# Minibinder variants against a DUF7344 domain-containing protein

The site on this DUF7344 domain-containing protein from Haloarculaceae mixes two kinds of chemistry. Its mostly helical surface sets leucine, phenylalanine and valine among arginines and histidines, so a binder has to cover nonpolar side chains while leaving their charged and polar neighbors with partners or water. All structures and changes in binding described here are computed predictions, not measurements.

Target sequence: MVTDDPDGVAETTAQSQAEQLELLASKRRQTLLELLATSADDVHTLESLATAITQTEQGADLGARPAHRVCLFLRHVHLPKLDAADIVEYDPQQNVVECTGDGRLDRLLDATGR

Starting minibinder, 90 residues: SIDEEKAKKRALEMVKEMDLTPPPLFIDKFRIVEKDGKRYAVVRFAPVKKPNEKVIALILDEELELVSIINKPAKEAEKILEGGEIYPEQ

Co-folded model of the target and the binder:
């Protein structure tokens, strides 16, 4: 087997399977990722994402959660994790989230059997 | 006044509702912090395998509603909380 083959190009996406499974282990993160992937906009606010997630979950009869609590967990836990994995660029001072646009989000969601 | 047992139970419910696993987390510290004449319960979670690397502290008010989260390395979180700070990113 030649050590420099086309499979090396696919590995330049820099995500191991274990890292992908960890990112997908949270239903909240999956909902967030799907919202980001289906939006026509590449730039979002923290508040708009928290509102959209709350609306999605309320339709599932999961009980009401304040958008405030969803916002806190997005701000301090979920968005930082996605930023560290280079799925998004998160600015916590401006509360703005931007997708990187390099196809990583779509590939991650393909692993969920979309 | 804030009941420690009720605050821990509420914080555990919030962690489960928000799907913060993996890694598995346990409550490794609890404290009351006073700021501007108000009291807050701080329920700190650490990962079971690497408890000193990153901790998540949920900060609850006297009605046990979530007002802030600290998600930092353990030493940094402790320094913030020893200073009485509940909104570290402002």
């Amino acid at each position: 087997m030649v050590t420099d083959d086309p499979d090396g190009v696919a590995e330049t996406t820099a995500q191991s399977q274990a890292e992908q499974l960890e990112l997908l282990a949270s239903k909240r993160r999956q909902t967030l990722l799907e919202l980001l992937a289906t939006s026509a906009d590449d730039v979002h606010t923290l508040e708009s994402l928290a509102t959209a997630i709350t609306q999605t979950e309320q339709g599932a009869d999961l009980g009401a959660r304040p958008a405030h609590r969803v916002c806190l967990f997005l701000r301090h836990v979920h968005l930082p994790k996605l930023d560290a994995a280079d799925i998004v660029e998160y600015d916590p001072q401006q509360n703005v989230v931007e997708c990187t646009g390099d196809g990583r989000l779509d590939r991650l969601l393909d692993a969920t059997g979309r | 006044s804030i009941d420690e047992e009720k605050a821990k139970k509420r914080a555990l419910e919030m962690v489960k509702e928000m799907d913060l696993t993996p890694p598995p987390l346990f409550i490794d510290k609890f404290r009351i912090v006073e700021k501007d004449g108000k009291r807050y319960a701080v329920v700190r979670f650490a990962p079971v395998k690497k408890p000193n690397e990153k901790v998540i502290a949920l900060i609850l008010d006297e009605e046990l509603e979530l007002v802030s989260i600290i998600n930092k390395p353990a030493k940094e979180a402790e320094k913030i909380l020893e200073g009485g700070e509940i909104y570290p990113e402002q």

Each mutant is made from the running best and compared with it. Mutations always refer to the binder.

## The end of helix 1 and the loop at binder position 66

After M18G, the binder is predicted to bind tighter. Met18, at the end of binder helix 1, lies against target Arg69, Val70 and Phe73. Glycine gives up that packing and makes a backbone hydrogen bond to target His78. Binder Asp19 gains a hydrogen bond to the backbone of target Arg28, while binder Leu58 loses touch with Phe73. Removing the side chain may let the helix end and the following loop settle closer to the target. M18G is carried forward.

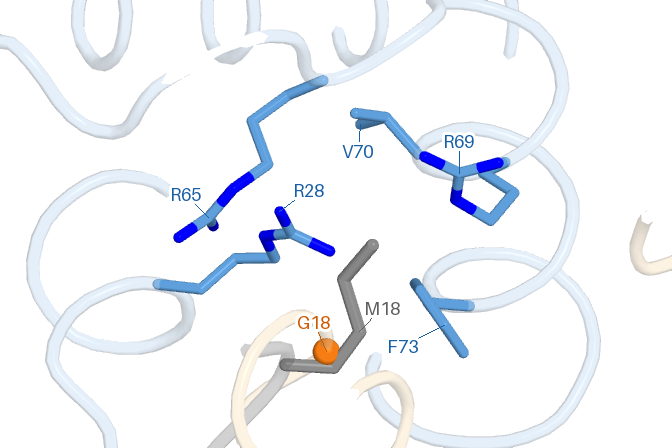
M18G, with the old side chain in gray, the new residue in orange and target Arg28, Arg65, Arg69, Val70 and Phe73 in blue. Each close-up shows one of several predicted models, with close polar atoms joined by dashes; the description keeps to bonds found in a majority of the models.

In silico, G18L should not appreciably alter affinity for the target. Leucine trades the bond to target His78 for a backbone hydrogen bond to target Ser26 and packing against target Phe73 and Val77. Binder Leu20 loses its own contacts with Phe73 and Val77, so one leucine may simply be standing in for another. The running best keeps Gly18.

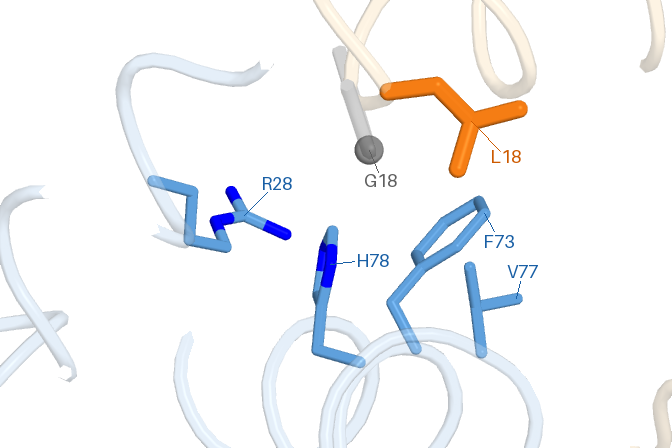
G18L beside target Arg28, Phe73, Val77 and His78.

In the presence of L66Y, predicted binding appears greatly diminished. Leu66 sits in a binder loop and rests on target Arg69, Leu72 and Phe73. Tyrosine touches the same residues, so the contacts alone do not explain the loss. A flat ring with a polar tip may fit this spot less well than a branched aliphatic chain. Leu66 stays.

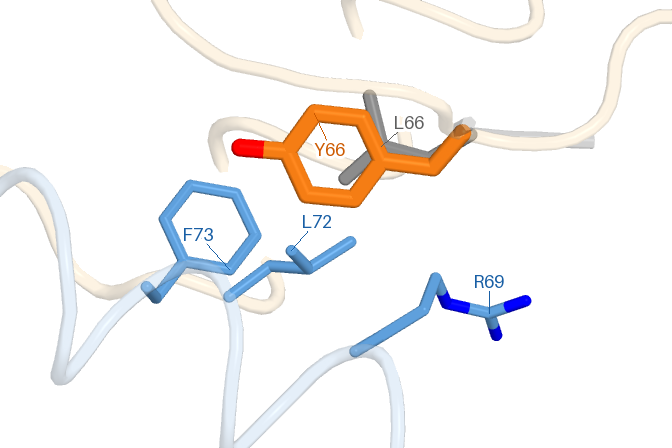
L66Y beside target Arg69, Leu72 and Phe73.

With G18Y installed, the design is expected to prove an inferior binder. Tyrosine reaches target Arg28, Arg69, Val70 and Phe73, but the backbone bond to target His78 goes. So do the salt bridge from binder Glu17 to target Arg69 and the bond from binder Asp19 to the Arg28 backbone. The ring seems to gain its packing at the expense of nearby polar contacts, and it is not kept.

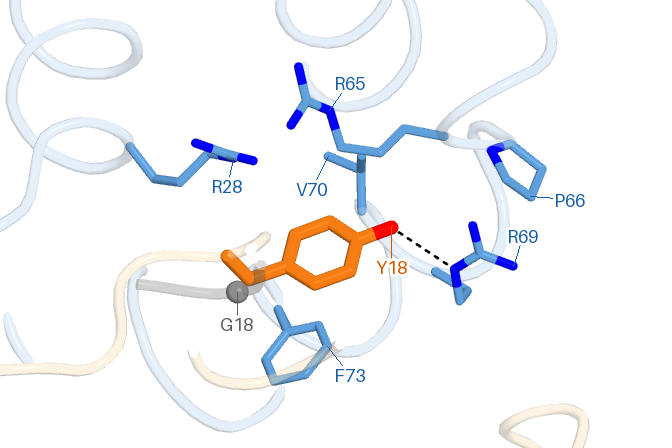
G18Y among target Arg28, Arg65, Pro66, Arg69, Val70 and Phe73.

## Strand 4, the loop after helix 1 and the periphery

After I69S, the binder is predicted to bind far more loosely. Binder Ile69, on strand 4, covers target Leu72, Phe73 and His76. The serine mutant cannot be placed reliably on the target, so its contacts are unknown. A short polar side chain probably leaves this largely nonpolar patch uncovered. Ile69 is retained.

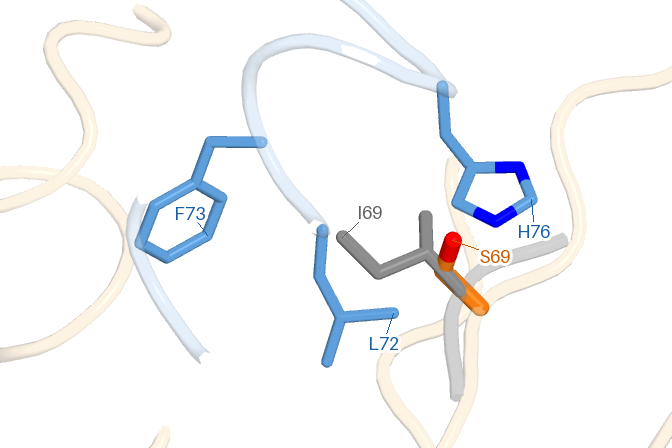
I69S laid onto the earlier design's pose, with target Leu72, Phe73 and His76.

K79R should leave computed affinity about where it is. Neither lysine nor arginine at this position in binder helix 2 makes a lasting contact with the target, and the positive charge is conserved. The running best is unchanged.

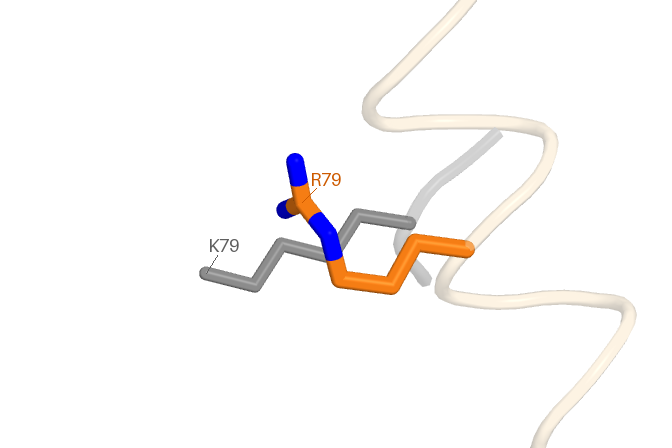
K79R, with no target residue near enough to be drawn.

In the presence of D19V, modelled binding falls sharply. Asp19, in the loop after binder helix 1, hydrogen bonds to target Ser26 and to the backbone of target Lys27 and Arg28. With valine, no dependable binding mode emerges. A carboxylate suits a serine hydroxyl and exposed backbone amides, particularly in a basic stretch. Valine's side chain cannot hydrogen bond, which likely accounts for the loss. Asp19 stays.

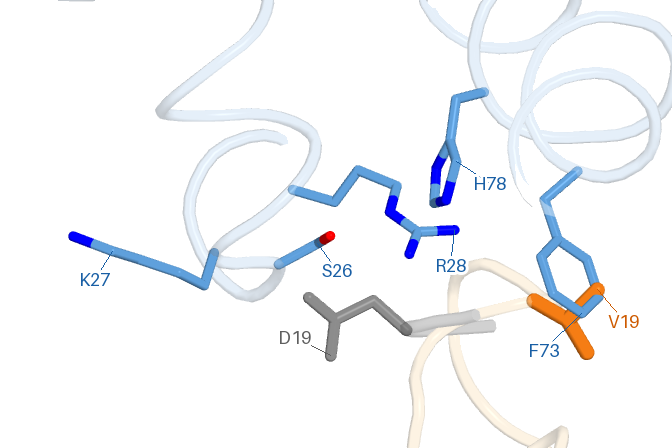
D19V superimposed on the earlier design's pose, with target Ser26, Lys27, Arg28, Phe73 and His78.

With I69W installed, the design is expected to be a far inferior binder. Isoleucine's packing against target Leu72, Phe73 and His76 gives way to a complex of uncertain geometry. Tryptophan offers ample nonpolar surface, so this result and the serine one together suggest that size and shape matter as well as hydrophobicity. The mutation is dropped.

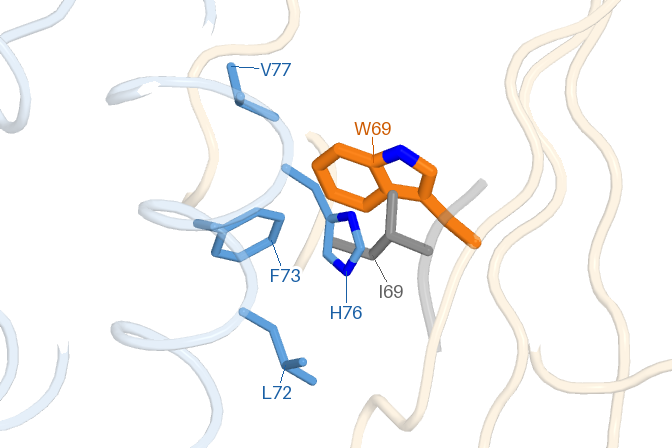
I69W beside target Leu72, Phe73, His76 and Val77.

After K50N, the binder is predicted to bind much as before. This binder loop position has no consistent target partner as either lysine or asparagine, which is presumably why removing the charge matters little. Lys50 remains.

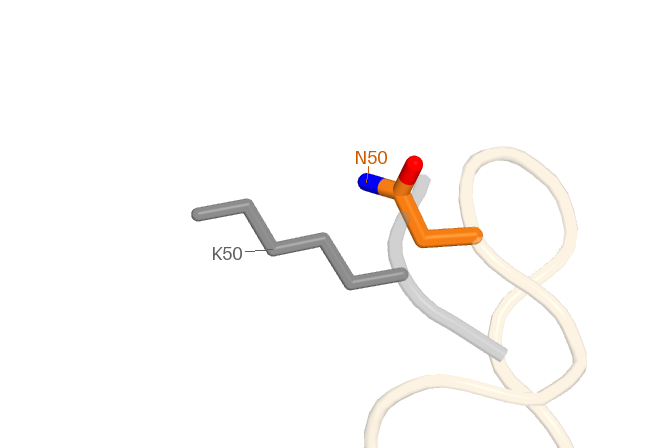
K50N, with no target residue within drawing range.

## Around target Leu72, Phe73 and Arg75

In silico, M14L should raise affinity for the target. Met14 in binder helix 1 leans on target Arg69, whereas leucine meets target Phe73. Elsewhere, binder Glu89 picks up packing with target Leu72, a salt bridge to Arg75 and a hydrogen bond to His76. An aromatic ring is a good partner for leucine, though the benefit could also come from these more distant adjustments. The running best becomes M14L+M18G.

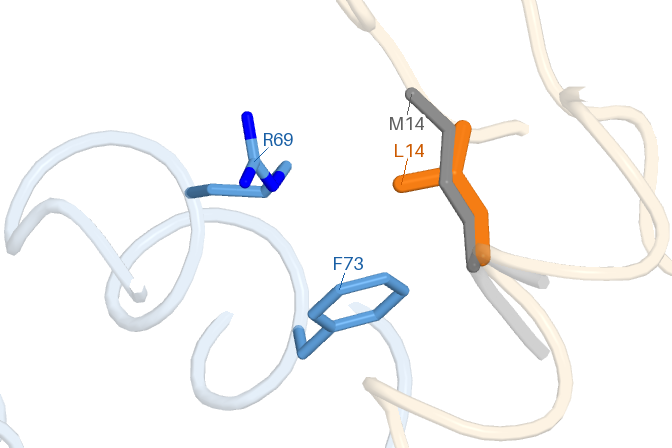
M14L beside target Arg69 and Phe73.

In the presence of L66K, predicted binding is much weaker. Where leucine nestles against target Arg69, Leu72 and Phe73, the lysine mutant yields no trustworthy placement. Lysine would bring a positive charge onto nonpolar surface and next to an arginine, and either could be costly. Leu66 is retained.

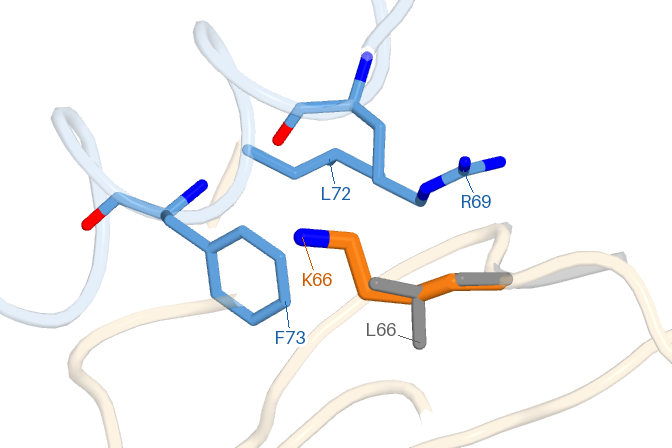
L66K laid onto the earlier design's pose, with target Arg69, Leu72 and Phe73.

With E89D installed, the design is expected to prove an equivalent binder. In this loop near the binder's C-terminus, the shorter acid still touches target Leu72, pairs with Arg75 and hydrogen bonds to His76. Other contacts shift: binder Thr21 gains target Ala25 and Ser26, for example, while binder Leu14 and Glu17 lose target Phe73. Either length of acid seems to serve, and Glu89 stays.

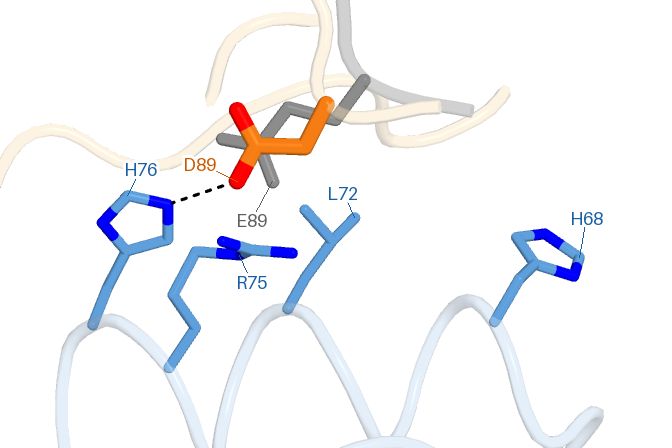
E89D beside target His68, Leu72, Arg75 and His76.

After L58F, the binder is predicted to hold the target more tightly. In the running best, Leu58 on binder strand 3 has no persistent target contact. Phenylalanine reaches target Phe73, plausibly filling a gap with ring-to-ring packing, although binder Pro22 loses contact with target Ala25. The running best becomes M14L+M18G+L58F.

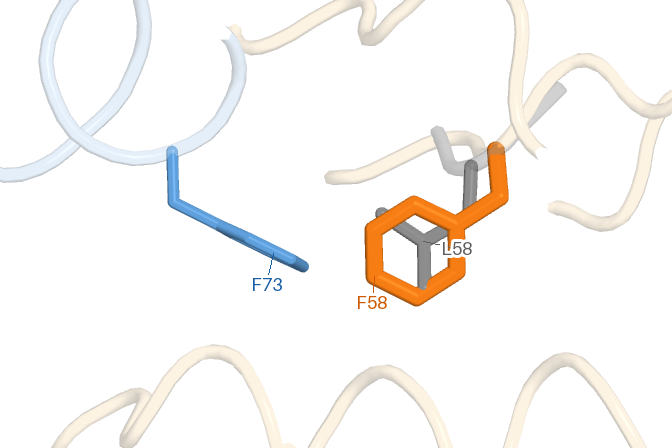
L58F beside target Phe73.

I69N should lower computed affinity by a wide margin. Asparagine on binder strand 4 keeps isoleucine's backbone hydrogen bond and packing with target His76, but no longer covers target Leu72 or Phe73. Binder Gln90 also loses its backbone bond to target His68. Because asparagine is fairly close to isoleucine in size, the result points to nonpolar packing as this position's main contribution. Ile69 stays.

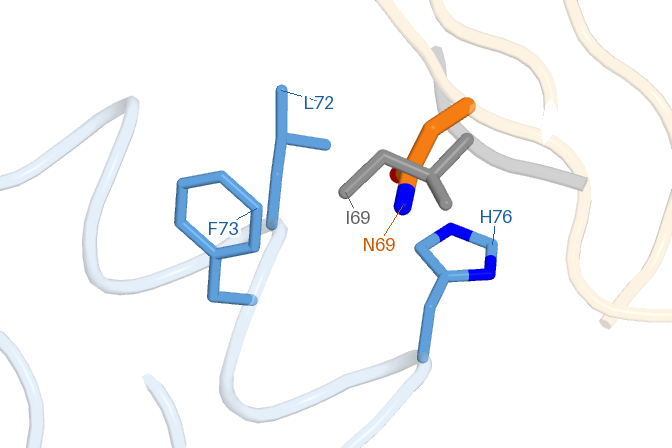
I69N beside target Leu72, Phe73 and His76.

## The borders of the nonpolar patch

In the presence of G18A, modelled binding appears unaffected. Alanine lacks glycine's backbone bond to target His78 but touches target Phe73, and binder Glu89 gains a backbone bond to target His68. There seems to be room for a methyl group, and the His78 bond looks replaceable. The running best keeps Gly18.

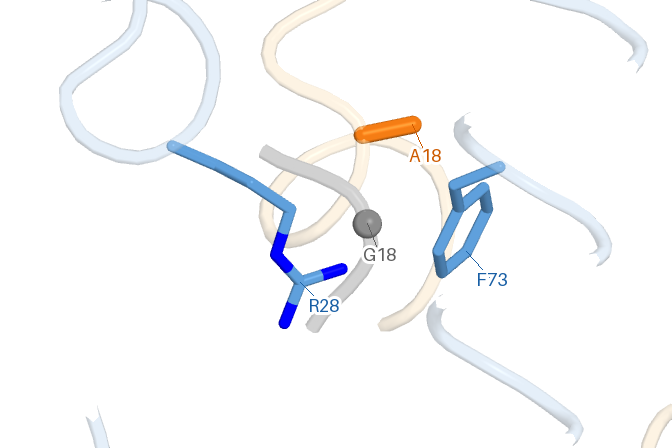
G18A beside target Arg28 and Phe73.

With T21S installed, the design is expected to bind about equally well. Thr21, in the loop after binder helix 1, touches target Ala25 and Ser26 and hydrogen bonds to target Arg29. Serine maintains none of these contacts, which suggests that they contribute little. The mutation is not carried forward.

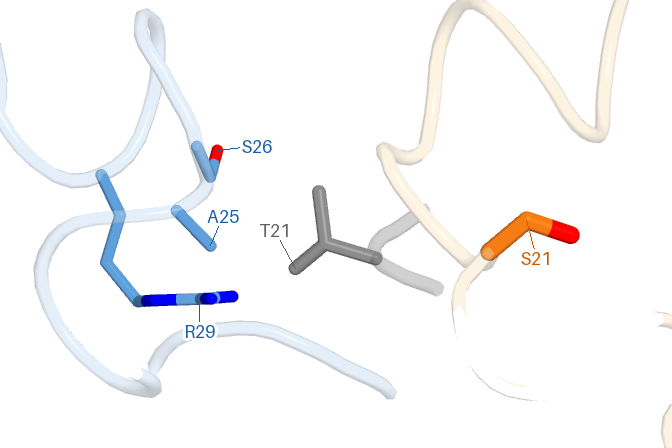
T21S beside target Ala25, Ser26 and Arg29.

After L66F, the binder is predicted to bind more loosely. Like leucine, phenylalanine meets target Arg69, Leu72 and Phe73. However, backbone hydrogen bonds from binder Ile69 to target His76 and from binder Gln90 to target His68 disappear. The ring may nudge the binder out of position, in keeping with the poor fit inferred for tyrosine. Leu66 stays.

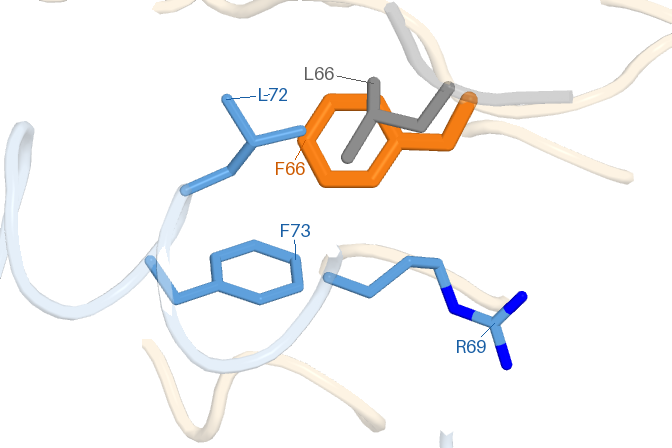
L66F beside target Arg69, Leu72 and Phe73.

In silico, G18L on the running best that now includes M14L+L58F should lower affinity. Leucine again trades the target His78 bond for packing against Phe73 and Val77. This time binder Phe58 loses target Phe73, binder Leu20 loses target Val77, and binder Asp19 loses its hydrogen bond to target Ser26. The same mutation was neutral earlier, so the space around Phe73 may have become too crowded for it. Gly18 is retained.

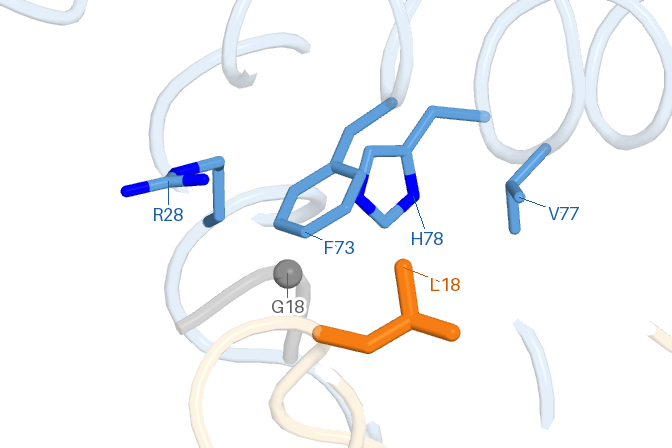
G18L with target Arg28, Phe73, Val77 and His78.

In the presence of N71L, predicted binding is essentially unchanged. Asn71 on binder strand 4 hydrogen bonds to the backbone of target His76, whereas leucine rests against target Val77. Binder Leu66 loses target Phe73, and binder Glu89 loses both target Leu72 and its salt bridge to Arg75. The new packing may offset these losses. Asn71 remains.

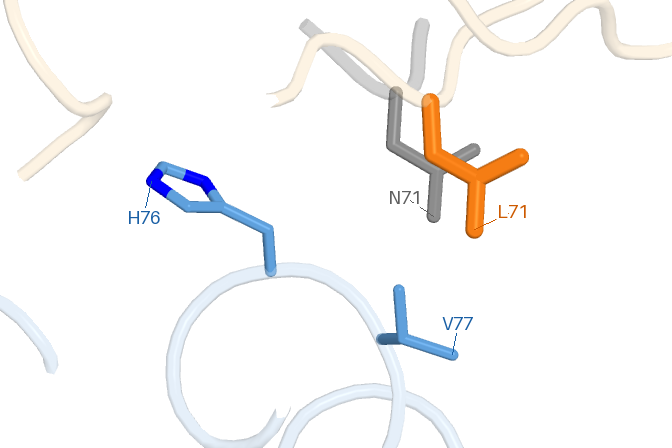
N71L beside target His76 and Val77.

## The whole interface

The best design overall is M14L+M18G+L58F. It is predicted to bind far better than the starting design, and its interface is modelled with confidence.

Final sequence: SIDEEKAKKRALELVKEGDLTPPPLFIDKFRIVEKDGKRYAVVRFAPVKKPNEKVIAFILDEELELVSIINKPAKEAEKILEGGEIYPEQ

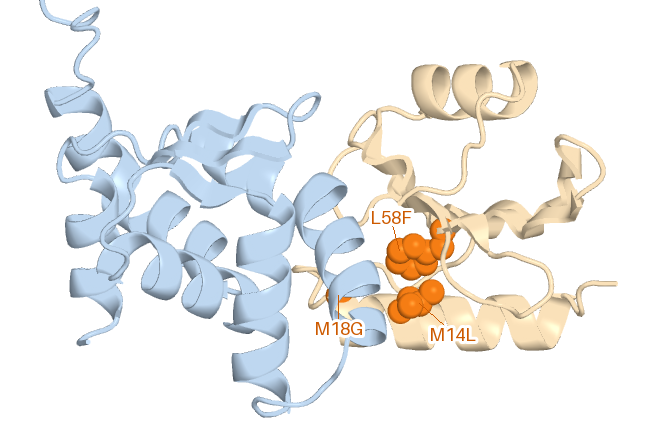
The final complex, with the target in pale blue, the binder in pale orange and the side chains that differ from the start as orange spheres.

The predictions favor a closely fitted nonpolar cover over target Leu72 and Phe73, with a polar anchor alongside. Binder Leu66 and Ile69 carry the cover and do best as branched aliphatic residues. Binder Asp19 is the anchor, offering its carboxylate to target Ser26 and the backbone of Lys27 and Arg28.

Around that core, the predictions favor phenylalanine at binder position 58 to reach target Phe73, and glycine or alanine at position 18. Leucine is preferred to methionine at position 14, although its own contact with Phe73 is not seen in the final model. Binder positions 21, 71 and 89 tolerate the substitutions tried, as do the noncontacting positions 50 and 79.

The changes to avoid, by these predictions, are a ring or a positive charge at binder position 66, a polar or very bulky residue at 69, a nonpolar replacement for Asp19, and a large side chain at 18, especially once the space around target Phe73 is filled.